Side-chain swaps in a nanobody against the RimM PRC barrel

The target is the PRC barrel domain of ribosome maturation factor RimM from Aliarcobacter butzleri: KNEFFWFDLISCEVFENNLKLGTVKEIHRYPLNDYLEIITDSELVKKALPKNFLIPHIFDKFILNIDIENKRIDVINSFDI

The starting nanobody, numbered sequentially along its chain, is: QVKLQQSGGGLVQPGGSLRLSCAASESSFGLKVLGWYRQAPGNQRELVATIFIGSYTNYADSVKGRFTISRDNAKNTVYLQMNNLEPGDTAVYYCNLIEIDPDYDSNDYWGQGTQVTVSS

A model of the two together, with the target as the first chain:
Amino acid sequence: KNEFFWFDLISCEVFENNLKLGTVKEIHRYPLNDYLEIITDSELVKKALPKNFLIPHIFDKFILNIDIENKRIDVINSFDI
Amino acid sequence: QVKLQQSGGGLVQPGGSLRLSCAASESSFGLKVLGWYRQAPGNQRELVATIFIGSYTNYADSVKGRFTISRDNAKNTVYLQMNNLEPGDTAVYYCNLIEIDPDYDSNDYWGQGTQVTVSS
């Protein structure tokens, strides 16, 4: 099952291809899509990446897997966001 | 190994526009930072613009509102649209790609450079 309560997603670590992108700070809910607000990992901010960004909560397009027990979200296609 | 091929520079009058292009030899821009830098004679290379995670961008203050970085993933190409050019924009422009590994090591790749000259 691919549905989770929004509060379960807070503080999950977000990865793409095993690179940690950051952690979920908040969920922004809109009529068409929910968005995950990510605090960008400090190591990436040091490389001049934005301090935060949004990932649309669209399974199979941007969200590959959600593991609430281990507080981990795997994403794909970040360059298309 | 990534090879970056630049095009699109030249001579333009103040107030004019140019579009720079940079094509990558490899197909993936995921987990990568793309950017444009410039270097005028006698100066250090300076950041112009970066793009990450699709549409997330940063710009140097001196170019905000005039320059736009964008990319076309199908063509493996990044662009810099430069509008309302000023003589202070005269420089060699370099496209840049940074690959970031899972342990946060990075490899930098640079294009060959494209001269932009804004003549007064």

Every structure and every change in binding described here is computed, not measured.

1. What L31S and G54S produce, where the target is concerned, is weaker predicted binding. In the starting design, CDR1 Leu31 rests on the target's Leu19, and CDR2 Gly54 makes backbone hydrogen bonds with the target's Ser78 and Phe79. The variant has no reliable pose, so we cannot see what either serine does. We keep the start as our working design.

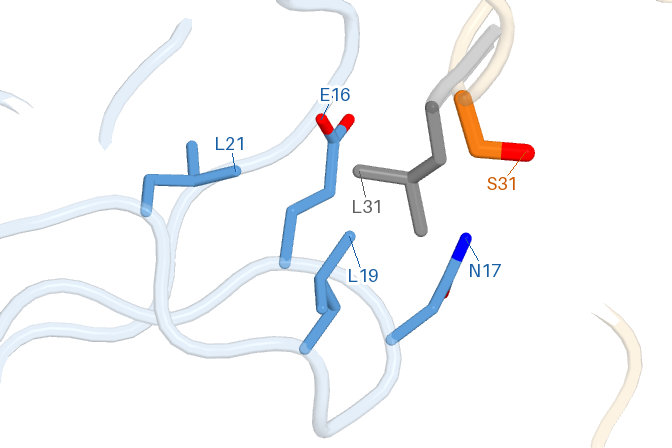
L31S, laid onto the earlier pose near target Glu16, Leu19 and Leu21, with the old side chain gray, the new one orange and target residues blue. Only one of the repeated predictions is pictured each time, with dashes for its possible hydrogen bonds; the description keeps to bonds found in a majority of the models.

2. Computed for L31N, Y104E and S106W: weaker binding to the target. CDR3 Tyr104 lies against the target's Leu19, Glu43 and Leu44 and hydrogen-bonds to Asp41 and the Lys20 backbone, while the binder's Ser106 bonds to target Lys47. A glutamate might be repelled by those acidic neighbours, but we have no dependable pose to check.

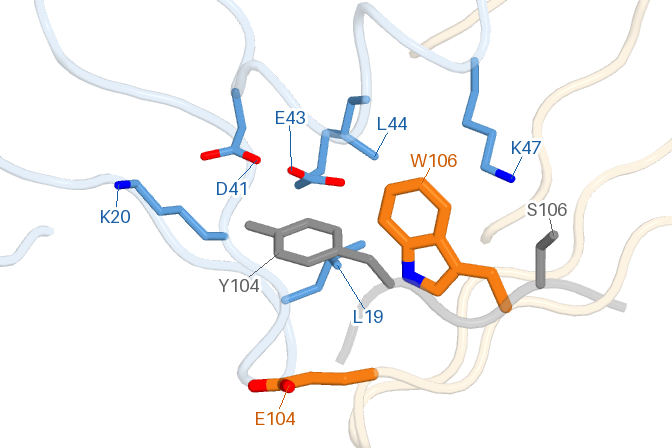
Y104E and S106W, with target Leu19, Asp41, Glu43 and Lys47.

3. Under V33L and Y104W, the predicted affinity moves downward. CDR1 Val33 sits on the target's Leu49, and both swaps add bulk where contact already exists. Crowding is possible, though the model cannot place this variant with confidence.

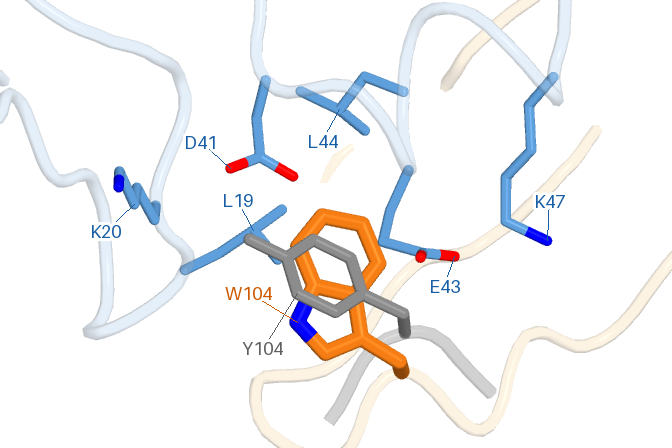
Y104W, with target Leu19, Asp41, Glu43 and Leu44.

4. By the model's reckoning, the L31N, V33R, Y104P variant is a weaker binder than the working design. Polar groups replace the hydrocarbon facing target Leu19 and Leu49, and proline could disturb the backbone hydrogen bond from binder position 104 to target Lys47. The pose is uncertain, so these remain guesses, and we stay with the start.

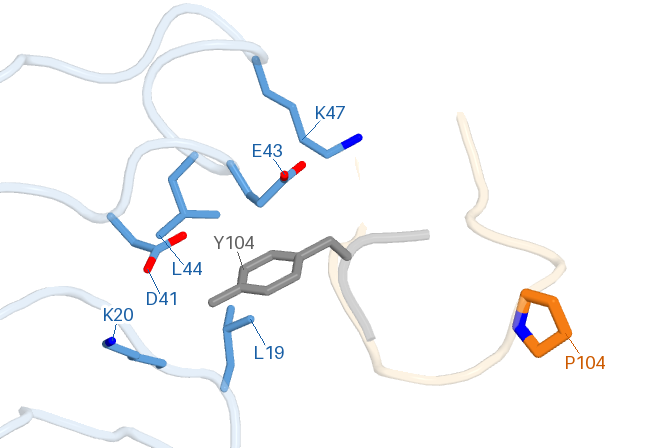
Y104P, laid onto the earlier pose, with target Leu19, Leu44 and Lys47.

5. With G30W and I53M, what we get is tighter predicted binding. CDR1 Gly30 had no lasting contact, and tryptophan just grazes the target's Asn17. In CDR2, methionine covers the same target residues as isoleucine: Phe53, Ser78 and Ile81. Its flexible chain may fit this largely hydrophobic patch better, but we cannot divide the credit. Both swaps enter the working design.

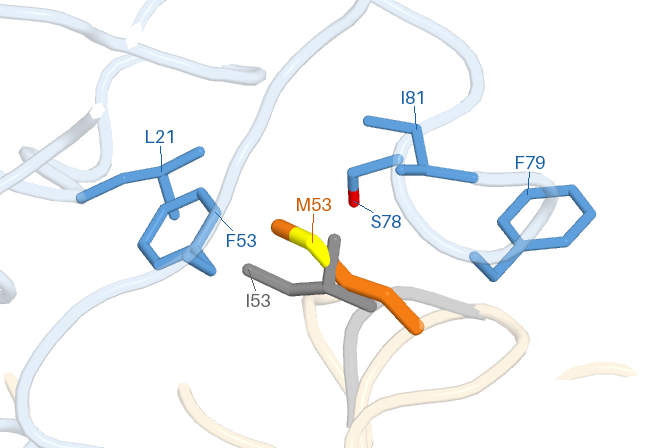
I53M, with target Phe53, Ser78 and Ile81.

6. Computed for F52Y, P102S and D103N: weaker binding. CDR2 Phe52 nestles against the target's Leu49, Pro50 and Phe53, a nonpolar surface that may offer little to a hydroxyl. In CDR3, Pro102 touches target Asn18, while Asp103 has no regular partner. No trustworthy pose emerges, and we drop all three swaps.

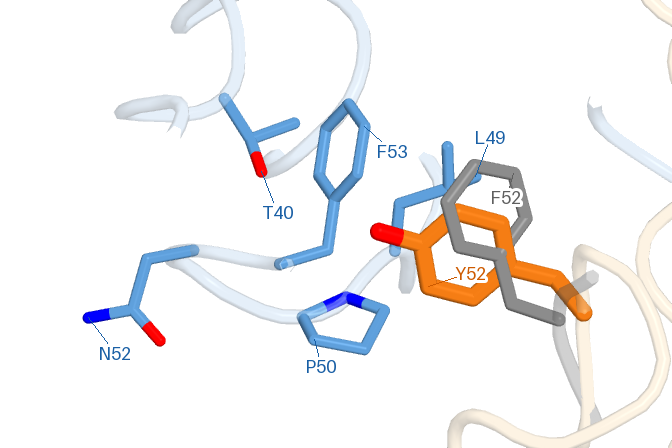
F52Y, with target Leu49, Pro50 and Phe53.

7. Under F29N, I98R and E99I, the modelled affinity moves upward. CDR1 Phe29 leaned on the target's Asn17, and asparagine now reaches it through a backbone hydrogen bond. In CDR3, Arg98 brushes target Lys47, where isoleucine made no contact, and position 99 still has no partner. Framework Asn73 loses its hydrogen bond to target Asp80, so the contacts do not readily explain the gain. We carry all three forward.

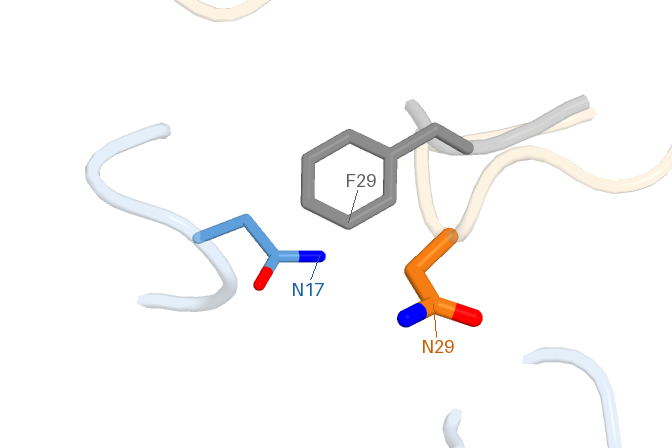
F29N, with target Asn17.

8. By the model's reckoning, Y56I with P102S makes a far weaker binder than the working design. At CDR2 position 56, isoleucine keeps tyrosine's contact with target Pro50 and Phe53 but cannot make its hydrogen bond to the Leu54 backbone. The binder's Ser102 settles against target Asn18 and Leu19, which proline only skimmed, and its Ile100 gains Leu19. The lost bond is a suspect, but this pair does not isolate it.

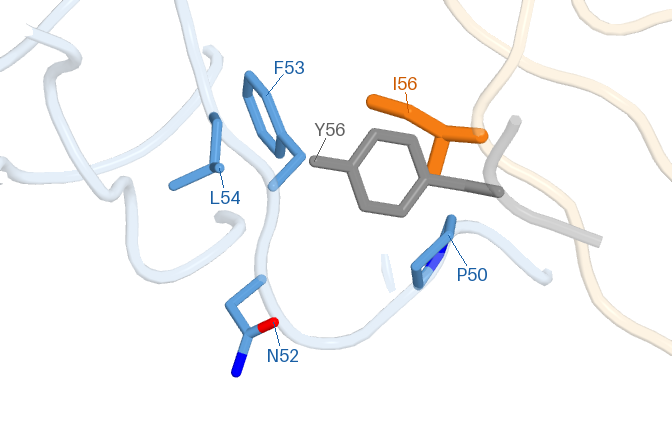
Y56I, with target Pro50, Phe53 and Leu54.

9. What N29H and F52L produce is much weaker predicted binding. The binder's Asn29 supplied the backbone bond to target Asn17, and Phe52 spanned target Leu49, Pro50 and Phe53. Leucine may cover that surface less well than a flat ring, although no convincing pose is available.

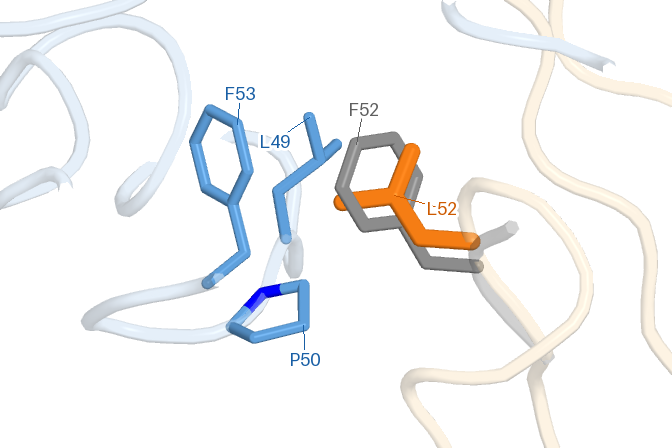
F52L, with target Leu49, Pro50 and Phe53.

10. Computed for F52Y, Y56I and N58D: essentially unaltered binding. The binder's Tyr52 holds target Leu49 and Pro50 but leaves Phe53, Ile56 again lacks the bond to target Leu54, and position 58 stays out of contact. Nearby, binder Met53 trades target Ile81 for Leu49, while Gly54 and Ser55 gain bonds to the backbones of target Ser78 and Ile81. These may offset the losses, which include Tyr104's bond to target Lys20. So the bond to Leu54 appears dispensable in some settings. The working design stays as it is.

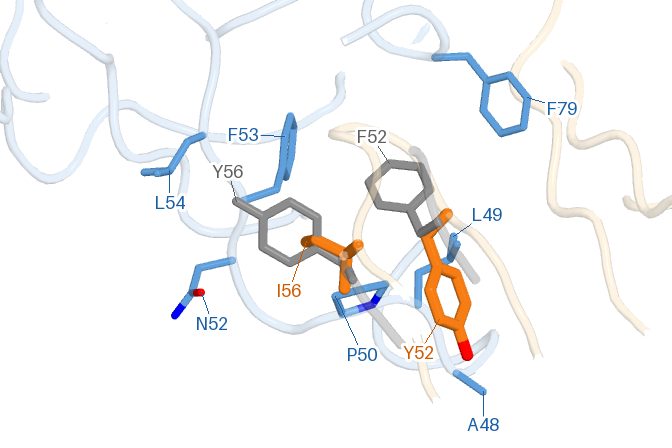
F52Y and Y56I, with target Leu49, Pro50, Phe53 and Leu54.

11. Under F52Y, S55G and D103N, the predicted affinity drops sharply. Neither Ser55 nor Asp103 of the working design holds the target steadily, and Tyr52 has just been tolerated in other company. Glycine might loosen CDR2, but without a reliable pose the fall is unexplained.

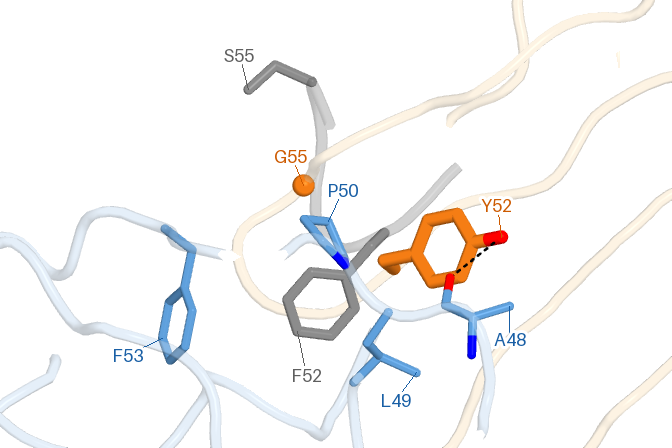
F52Y and S55G, with target Leu49, Pro50 and Phe53.

12. The model reckons the V33I, F52I, R98K variant a weaker binder than the working design. The binder's Ile33 keeps target Leu49, but Ile52 touches Leu49 alone, giving up Pro50 and Phe53. Lys98 loses arginine's light touch on target Lys47, and binder Leu31 and Met53 lose target Leu21 and Ile81, respectively. Thinner hydrophobic packing is a plausible cause.

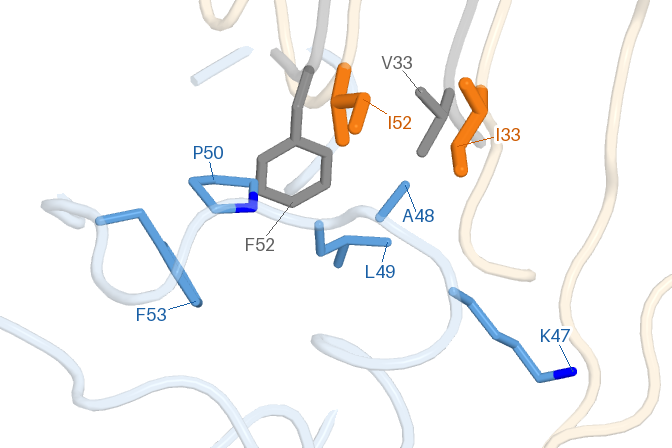
F52I and V33I, with target Leu49, Pro50 and Phe53.

13. What F52Y, Y56I and P102S produce is far weaker predicted binding, with no dependable pose. The swaps alter both CDR2 rings lying on target Pro50 and Phe53, plus the proline near target Asn18. Design 10 tolerated the first two swaps, while design 8 also did badly with the last two, so the combination seems to matter.

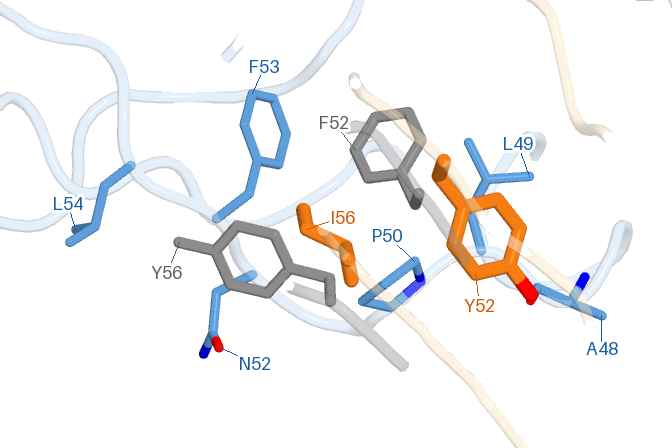
F52Y and Y56I, with target Leu49, Pro50, Phe53 and Leu54.

14. Computed for F52W and I100R: much weaker binding. CDR3 Ile100 presses against the target's Leu44 and Lys47, so arginine would bring a positive charge next to a leucine and a lysine. Tryptophan may also be too large for the space Phe52 fills. Both ideas are inferences, since the variant cannot be placed confidently.

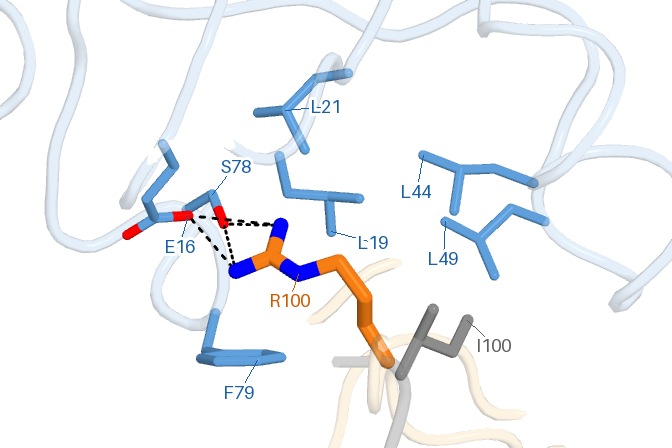
I100R, with target Leu19, Leu21, Leu44 and Leu49.

15. Under L31V, G54K and Y104F, the predicted affinity rises. The binder's Val31 keeps target Leu19 and Leu21, leaves Leu44 and Leu49, and picks up Glu16. Gly54 had by now lost steady contact, whereas lysine lies along target Asp80 and Ile81, where its charge may suit the aspartate. Phe104 gives up the bond to target Lys20 but retains the ring's packing and the backbone bond to Lys47. Binder Thr50 and Ile100 also gain target Ala48 and Leu19, respectively. The three swaps join the working design together.

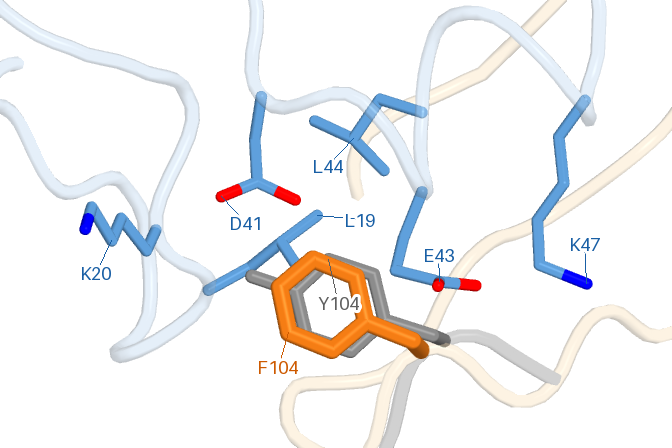
Y104F, with target Leu19, Lys20, Asp41, Glu43, Leu44 and Lys47.

16. By the model's reckoning, the P102S, F104G variant is a stronger binder than the working design. Serine touches target Asn18, as proline did. Glycine sheds the ring's packing on target Leu19, Asp41, Glu43 and Leu44, keeping only the backbone bond to Lys47, and binder Val31 loses target Leu21. The contacts do not explain the gain; perhaps a more flexible CDR3 settles with less strain. We keep both swaps.

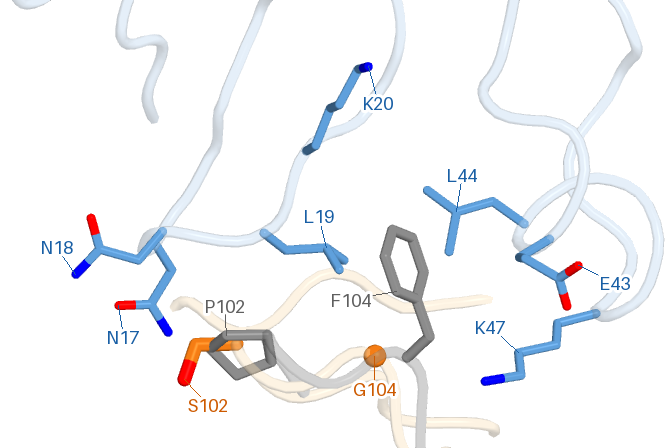
F104G and P102S, with target Asn18, Leu19, Leu44 and Lys47.

17. What W30G, M53I and S102P produce is far weaker predicted binding. All three restore starting residues. The binder's Gly30 scarcely reaches target Asn17, on which tryptophan rested. Ile53 keeps target Phe53 and Ile81 but loses Ser78, Pro102 only skims target Asn17, Asn18 and Leu19, and binder Lys54 slips off Ile81. Contact loosens in all three loops, and no single swap can be blamed.

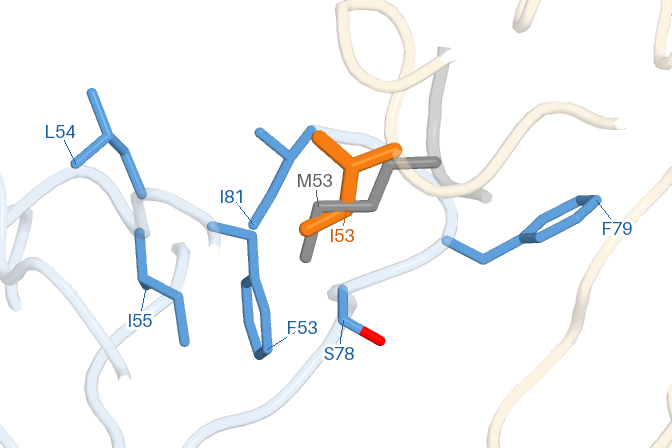
M53I, with target Phe53, Ser78 and Ile81.

The best overall is design 16, which has a confidently modelled interface and is predicted to bind far better than the start: QVKLQQSGGGLVQPGGSLRLSCAASESSNWVKVLGWYRQAPGNQRELVATIFMKSYTNYADSVKGRFTISRDNAKNTVYLQMNNLEPGDTAVYYCNLRIIDSDGDSNDYWGQGTQVTVSS

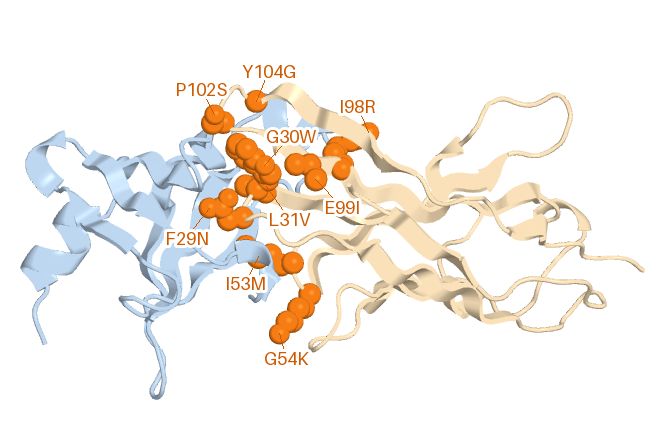
The final complex, with the target pale blue, the binder pale orange and side chains that differ from the start as orange spheres.

So what does this target want? The predictions favor hydrophobic cover on its Leu49, Pro50 and Phe53, supplied by the binder's Val33, Phe52 and Tyr56, with Tyr56 also bonding to the target's Leu54 backbone. They favor Met53 across target Phe53, Ser78 and Ile81, and Lys54 beside target Asp80. The target's Phe79 is held by binder Lys32, Leu34, Arg71 and Asn76, with Arg71 bonding to its backbone.

Around the target's Leu19 and Leu44, the predictions favor aliphatic side chains, namely Val31 and Ile100, with Trp30 and Ser102 resting on target Asn17 and Asn18. Target Lys47 takes hydrogen bonds from binder Arg98 and from the backbone at position 104, where a ring is unnecessary in the final setting.

They discourage polar residues at binder position 31, arginine at 100, added bulk at 33 and replacing Phe52, since no design with those changes improves. Because the swaps always come in groups, these are preferences of combinations, and a residue such as Ser102 can accompany either a loss or a gain.